The target is a carboxypeptidase-like regulatory domain-containing protein from Burkholderiales, possibly a single domain of it.

Target sequence: MHNYPMVLTFVGKTGNRNQYLSDVPVTITDVNGNTVLETRSDGPFMLVSLPNGHYTVSVSYKGQAEHRTVNISNAAHARQMFVWSM

Starting nanobody (VHH): QVQLQESGGGLVQAGGSLRLSCAASGRTISDYSMGWFRQAPGKEREFVAAIIFIGDDTYDADSVKGRFAISRDNAKNTVYLQMNSLKPEDTAVYYCAAQRIIRAGRGSRSRYYWGQGTQVTVSS

Folding the sequences together gives this model.
């Protein structure tokens, strides 16, 4: 097993405090625009195994959408933290 | 599926320490991200700490940062929560949680597996 999982983290900021979020819809698309995952988080972290390549991760929370381009390789961990002001 | 059992809770004075343990069976925890959550009466379950299986990266809630430390021992299939400088507001039932890697291209859901909980009570 040589693919390192993508680690997604979902955080809300209220003033000085970080609040870890759940129930965040997540869509991941490949470079051709094909959807390879469409789900909702059950907690503040989601680990996704993907073949090596480039992907776009799309998430939203309370109507605020975020998008990130992520590269998956055998040599690196892909970690993405999504932060929303609340 | 993975089964989790917490232990190590109890009554402790403010300023004291406890170490919680979460013994796993049915699956090796090396394939899971592990975490601790807590729930005080009348409050929602809140995140405390997590350890991500790749690289052993750790995450802590701001309310416990610098005081609590999550760790794991894969040979014992066990996760720990070291709790130092305990405060009365740390009083809660503490739950161990495990999360599997989601394989892309399947219609699977992100799902946490939960233990039964262990009570921690911090007296002033």
């Amino acid at each position: 097993m040589h693919n390192y999982p993508m680690v997604l983290t979902f955080v809300g900021k209220t003033g000085n405090r970080n609040q870890y979020l759940s129930d965040v819809p997540v869509t991941i698309t490949d470079v051709n625009g094909n959807t390879v995952l469409e789900t909702r988080s059950d907690g503040p972290f989601m680990l996704v195994s993907l073949p090596n390549g480039h992907y776009t991760v799309s998430v939203s929370y309370k109507g605020q959408a975020e998008h990130r381009t992520v590269n998956i390789s055998n040599a690196a961990h892909a970690r993405q933290m999504f932060v929303w002001s609340m | 599926q993975v089964q989790l059992q917490e232990s190590g809770g109890g009554l402790v004075q403010a300023g004291g320490s406890l170490r919680l343990s979460c013994a796993a069976s049915g699956r090796t925890i090396s394939d899971y991200s592990m975490g601790w959550f807590r729930q005080a009466p009348g409050k929602e379950r809140e995140f405390v700490a997590a350890i991500i299986f790749i690289g052993d990266d750790t995450y802590d809630a701001d309310s416990v940062k610098g005081r609590f430390a999550i760790s794991r021992d894969n040979a014992k299939n066990t996760v720990y929560l070291q709790m130092n400088s305990l405060k009365p507001e740390d009083t809660a039932v503490y739950y161990c949680a495990a999360q599997r890697i989601i394989r892309a291209g399947r219609g699977s859901r992100s799902r946490y597996y939960w233990g039964q909980g262990t009570q921690v009570t911090v007296s002033s």

The site centers on the target strand bearing Phe45 and Leu47, flanked by the Asp42–Pro44 loop and a patch around Tyr4, Pro5 and His77. All structures and outcomes here are model predictions, not laboratory measurements. Numbering is sequential along each chain rather than by an antibody scheme. Swaps are always in the binder, and the residues they touch are the target's.

The first candidate is S33D, in CDR1, where serine lies against Leu47. Predicted affinity falls sharply from the starting design. The complex cannot be placed reliably, plausibly because a charge beside leucine is costly to bury.

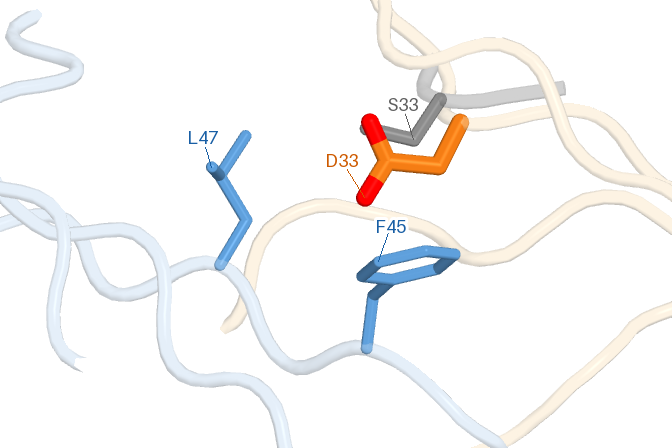
S33D near target Phe45 and Leu47, with the old side chain gray, the new one orange and target residues blue. The close-ups each come from a single predicted structure, whose polar contacts are dashed; some don't hold up in repeat predictions, and the text doesn't count them.

Next comes I54G/Q99E/A104T/R111Y. Ile54 (CDR2) touches Tyr4, Pro5 and His77; in CDR3, Gln99 hydrogen-bonds to the Phe45 backbone, Ala104 meets Val36, Ser49 and Leu50, and Arg111 grazes Asp42. The candidate scores below the start. Its binding geometry is uncertain, and no swap can be singled out.

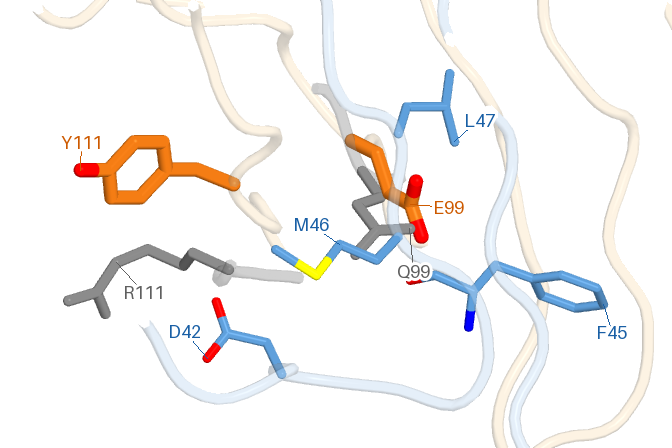
Q99E and R111Y near target Asp42, Phe45, Met46 and Leu47.

F53A/A104T/Y112F alters the same alanine, the CDR2 phenylalanine resting on Pro5 and Leu47, and the CDR3 tyrosine against Asp42 and Gly43. It underperforms the start in silico. No dependable arrangement emerges, though lost nonpolar surface at position 53 may contribute.

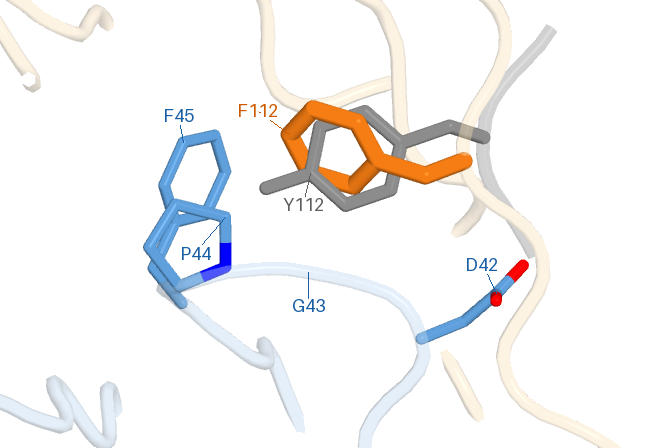
Y112F near target Asp42, Gly43, Pro44 and Phe45.

S110D replaces a CDR3 serine that touches Ser41 and hydrogen-bonds to the Asp42 backbone. Predicted affinity rises, making this the current lead. Aspartate keeps both interactions and adds contact with Asp42 and Met46. A snugger fit against this loop may outweigh the nearby like charge.

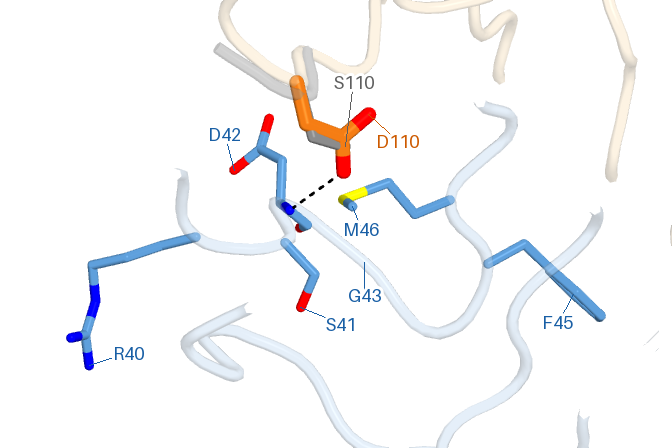
S110D near target Ser41, Asp42 and Met46.

G55F adds a ring at a CDR2 position with no consistent contact. Predicted affinity is essentially unchanged, and the swap is not kept. Phenylalanine reaches Val7, His77 and Arg79, but binder Phe53 leaves Leu47 and binder Ile54 leaves Tyr4, so gains and losses may cancel.

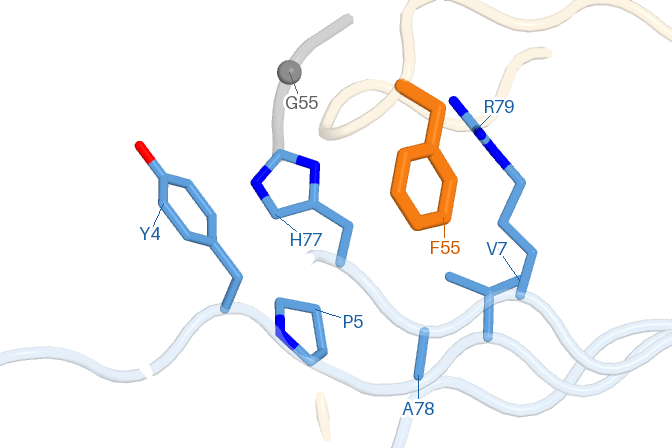
G55F near target Val7, His77 and Arg79.

R103Q/S108R/D110T changes CDR3, where Arg103 grazes Ser49, Ser108 brushes Leu37 and Thr39, and Asp110 meets Ser41, Asp42 and Met46. It scores far below the current lead. Thr110 keeps the hydrogen bond but loses Ser41, while the Arg108 backbone bonds to Thr39. These modest shifts do not explain so large a drop.

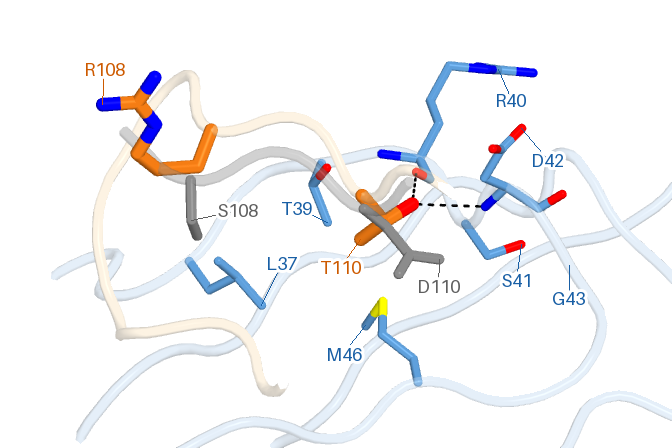
D110T and S108R near target Thr39, Ser41, Asp42 and Met46.

Y112W enlarges a residue that lies on Gly43 and Pro44 and bonds through its backbone to Asp42. The swap is computed to be unfavorable. Tryptophan spreads from Asp42 to Phe45, but the hydrogen bond disappears and binder Tyr59 leaves Phe45, suggesting that the bulkier ring disturbs the fit.

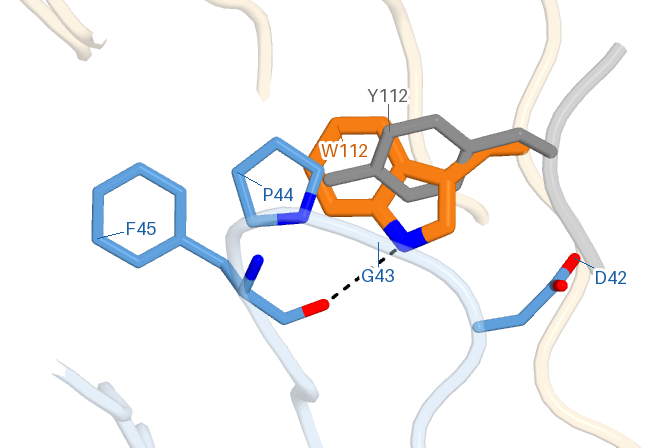
Y112W near target Asp42, Gly43, Pro44 and Phe45.

I54W/I102H/Y112V changes that tyrosine, Ile54 beside Tyr4 and Pro5, and CDR3's Ile102, which touches Leu37 and Met46 and pairs backbones with Leu47 and Ser49. It is predicted to destabilize the complex severely. The model finds no trustworthy placement; a polar ring at position 102 may disrupt the strand-like pairing.

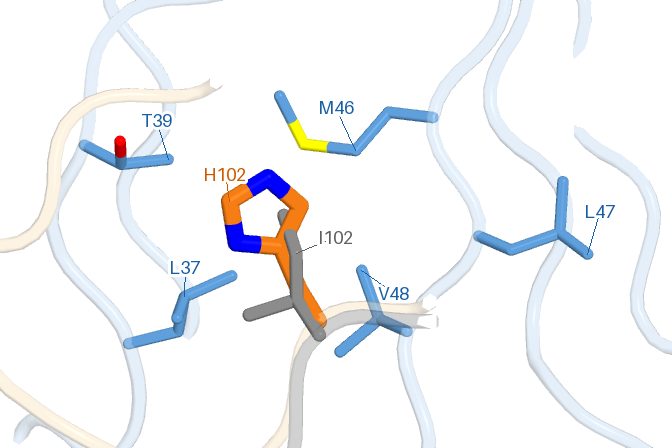
I102H near target Leu37, Met46, Leu47 and Val48.

G55F/Q99T/I101Q changes the contact-free Gly55, Gln99 with its bond to the Phe45 backbone, and CDR3's Ile101, which touches Pro5, Leu47, Val48 and Ser49. It outperforms the current lead in silico, and all three swaps carry forward. Phe55 again reaches Val7, His77 and Arg79, Thr99 only skims Phe45 and Leu47, and Gln101 retains Pro5 and Leu47. Binder Tyr112 now hydrogen-bonds to the Phe45 backbone. Since G55F alone was neutral, the gain probably involves the CDR3 swaps.

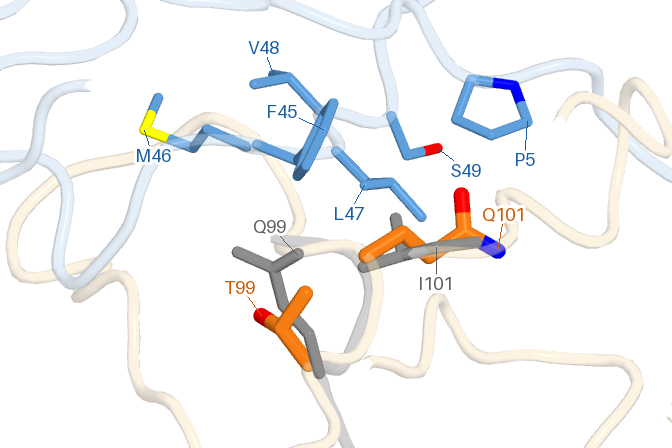
I101Q and Q99T near target Pro5, Phe45, Leu47 and Ser49.

In R100D/G105I/S108H/Y112Q, all within CDR3, Arg100 grazes Leu47, Gly105 pairs backbones with Val36, Ser108 skims Leu37 to Thr39, and Tyr112 spans Asp42 to Phe45. Predicted affinity falls steeply. Asp100 and His108 make no lasting contact, Ile105 trades the pairing for contact with Pro51, and Gln112 touches only Asp42. A new salt bridge from binder Arg109 to Asp42 apparently cannot offset the lost hydrogen bonds.

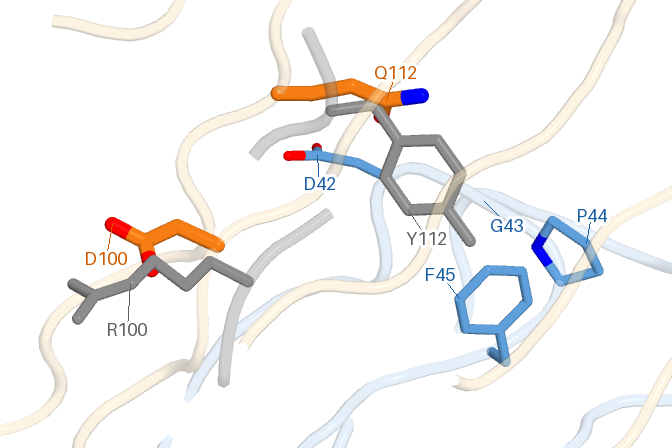
Y112Q and R100D near target Asp42, Gly43, Pro44 and Phe45.

I54V/T99F/R103I/S108G alters Ile54, now against Pro5 and Val7, and three lightly engaged residues: Thr99 near Phe45 and Leu47, Arg103 near Ser49, and Ser108 near Leu37 to Thr39. The set is predicted to stabilize the complex and becomes the current lead. Val54 meets Tyr4, positions 103 and 108 stay peripheral, and Phe99 settles against Phe45 and Leu47. Fuller coverage of that nonpolar pair is a plausible cause, though not isolated here.

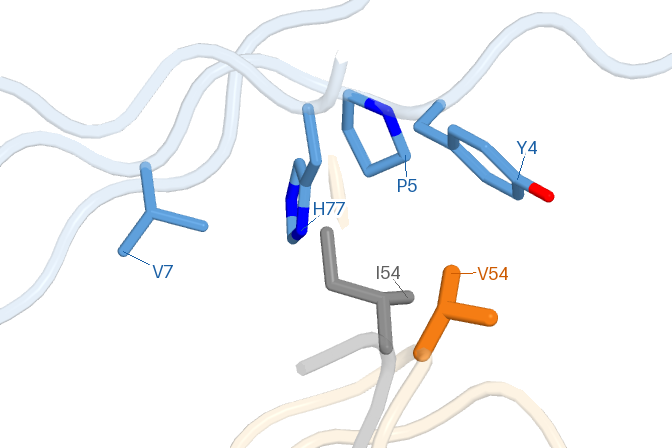
I54V near target Tyr4, Pro5, Val7 and His77.

F55G/Q101I/I103Y/D110S restores three starting residues and adds a tyrosine. Beforehand, Phe55 touches Tyr4 and His77, Gln101 touches Pro5 and Leu47, Ile103 grazes Ser49, and Asp110 lies on Ser41 and Met46. The candidate scores below the current lead. Ile101 and Tyr103 both reach Ser49, but Gly55 loses its contacts and Ser110 keeps only the bond to Asp42, consistent with serine's earlier disadvantage.

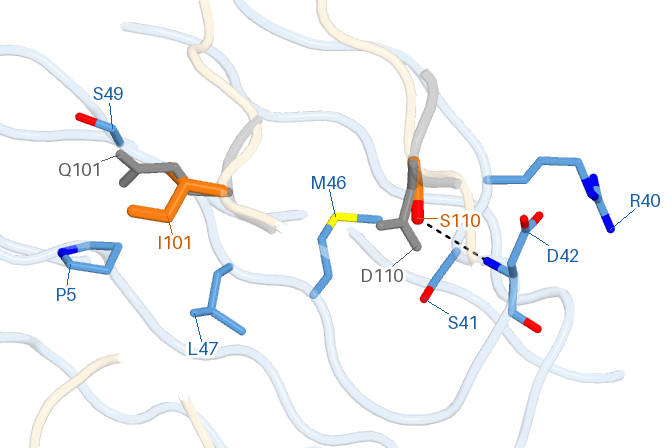
D110S and Q101I near target Pro5, Ser41, Asp42, Met46 and Leu47.

F55W/A104N/R109Y/R111T changes Phe55 beside Tyr4 and His77, Ala104 against Val36 and Leu50, and CDR3 arginines grazing Thr39 and Asp42, respectively. It is computed to be strongly unfavorable. Tyr109 meets Thr39 and Thr111 bonds to Asp42, but Trp55 loses His77, Asn104 loses both nonpolar partners, and binder Gly105 unpairs from Val36. Asparagine may suit this hydrophobic spot poorly.

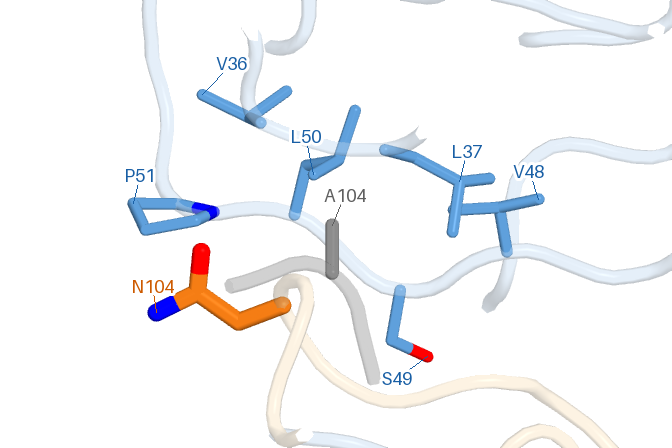
A104N near target Val36, Ser49 and Leu50.

F99L replaces the ring lying on Phe45 and Leu47. Predicted affinity falls. Leucine retains only Phe45, and binder Ile52 also leaves Leu47, suggesting that the broader aromatic side chain covers this patch better.

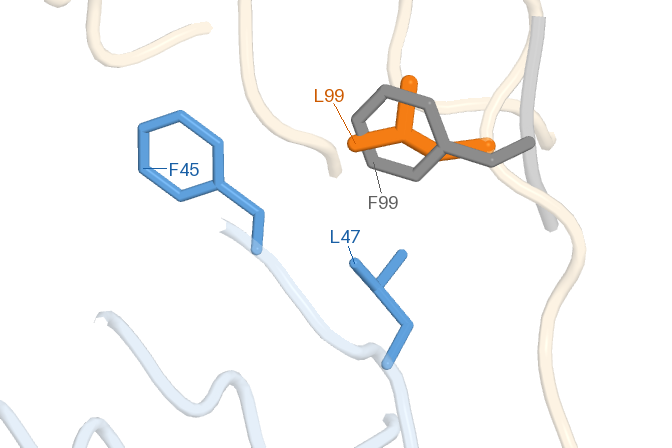
F99L near target Phe45 and Leu47.

Y112F removes the hydroxyl from the tyrosine spanning Asp42 to Pro44 and bonding to the Phe45 backbone. It underperforms the current lead in silico. Phenylalanine keeps Asp42 and Gly43 but loses Pro44 and the bond to Phe45, so the hydroxyl probably helps seat the ring.

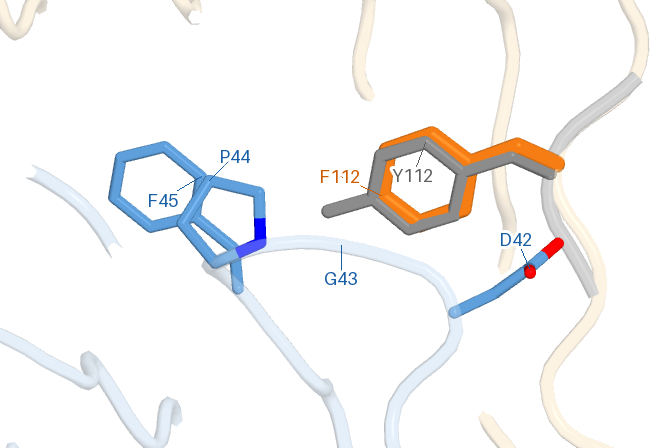
Y112F near target Asp42, Gly43, Pro44 and Phe45.

I103D/D110T/R111N/Y112F changes that tyrosine, Ile103 and Arg111, which skim Ser49 and Asp42 respectively, and Asp110, which touches Ser41 and Met46 and bonds to Asp42. The candidate scores far below the current lead. Asp103 remains marginal, Asn111 disengages, and Thr110 and Phe112 touch only Asp42, without their hydrogen bonds. A loosened hold on this loop is the likely cost.

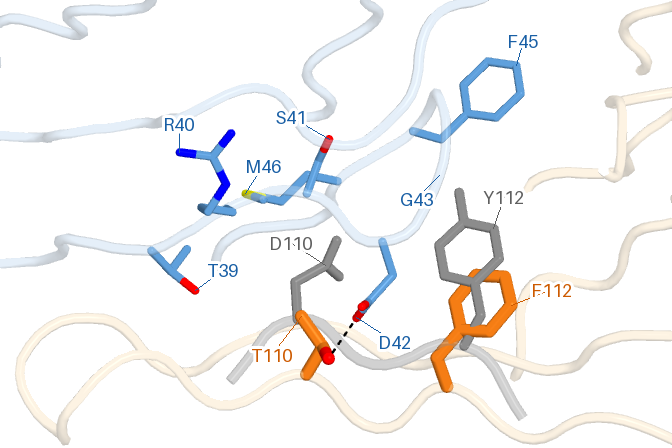
D110T and Y112F near target Ser41, Asp42, Met46 and Phe45.

The best design overall carries I54V/G55F/Q99F/I101Q/R103I/S108G/S110D. It scores far above the start, with a confidently predicted interface.

Final sequence: QVQLQESGGGLVQAGGSLRLSCAASGRTISDYSMGWFRQAPGKEREFVAAIIFVFDDTYDADSVKGRFAISRDNAKNTVYLQMNSLKPEDTAVYYCAAFRQIIAGRGGRDRYYWGQGTQVTVSS

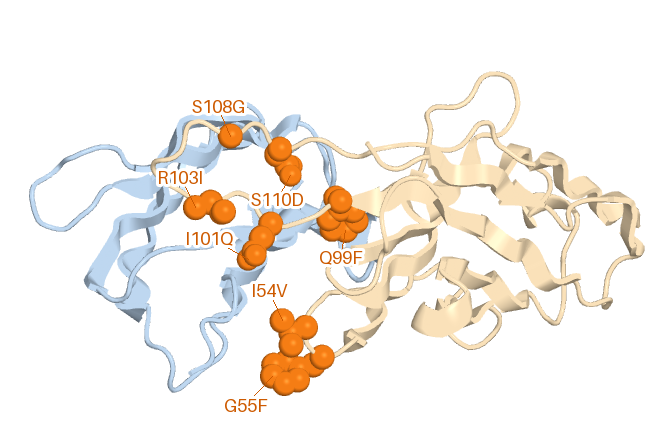
The final complex, with the target pale blue, the binder pale orange and side chains that differ from the start as orange spheres.

The predictions favor a binder that covers target Phe45 and Leu47 with nonpolar side chains, with phenylalanine preferred over leucine at position 99. Binder Phe47, Ile52, Phe53 and Tyr59 share that surface, and Asp57 forms a salt bridge with target Arg79, although these are not tested individually. Along CDR3, the favored designs retain backbone pairing through a hydrophobic Ile102 and small Ala104 and Gly105. At the target's Asp42 loop, the predictions favor aspartate at position 110 and tyrosine at 112, combining close contact with hydrogen bonds. They argue against aspartate at position 33, against tryptophan or phenylalanine at 112 and, less directly, against polar replacements at 102 and 104. Added contact alone, as with Phe55, does not ensure higher predicted affinity.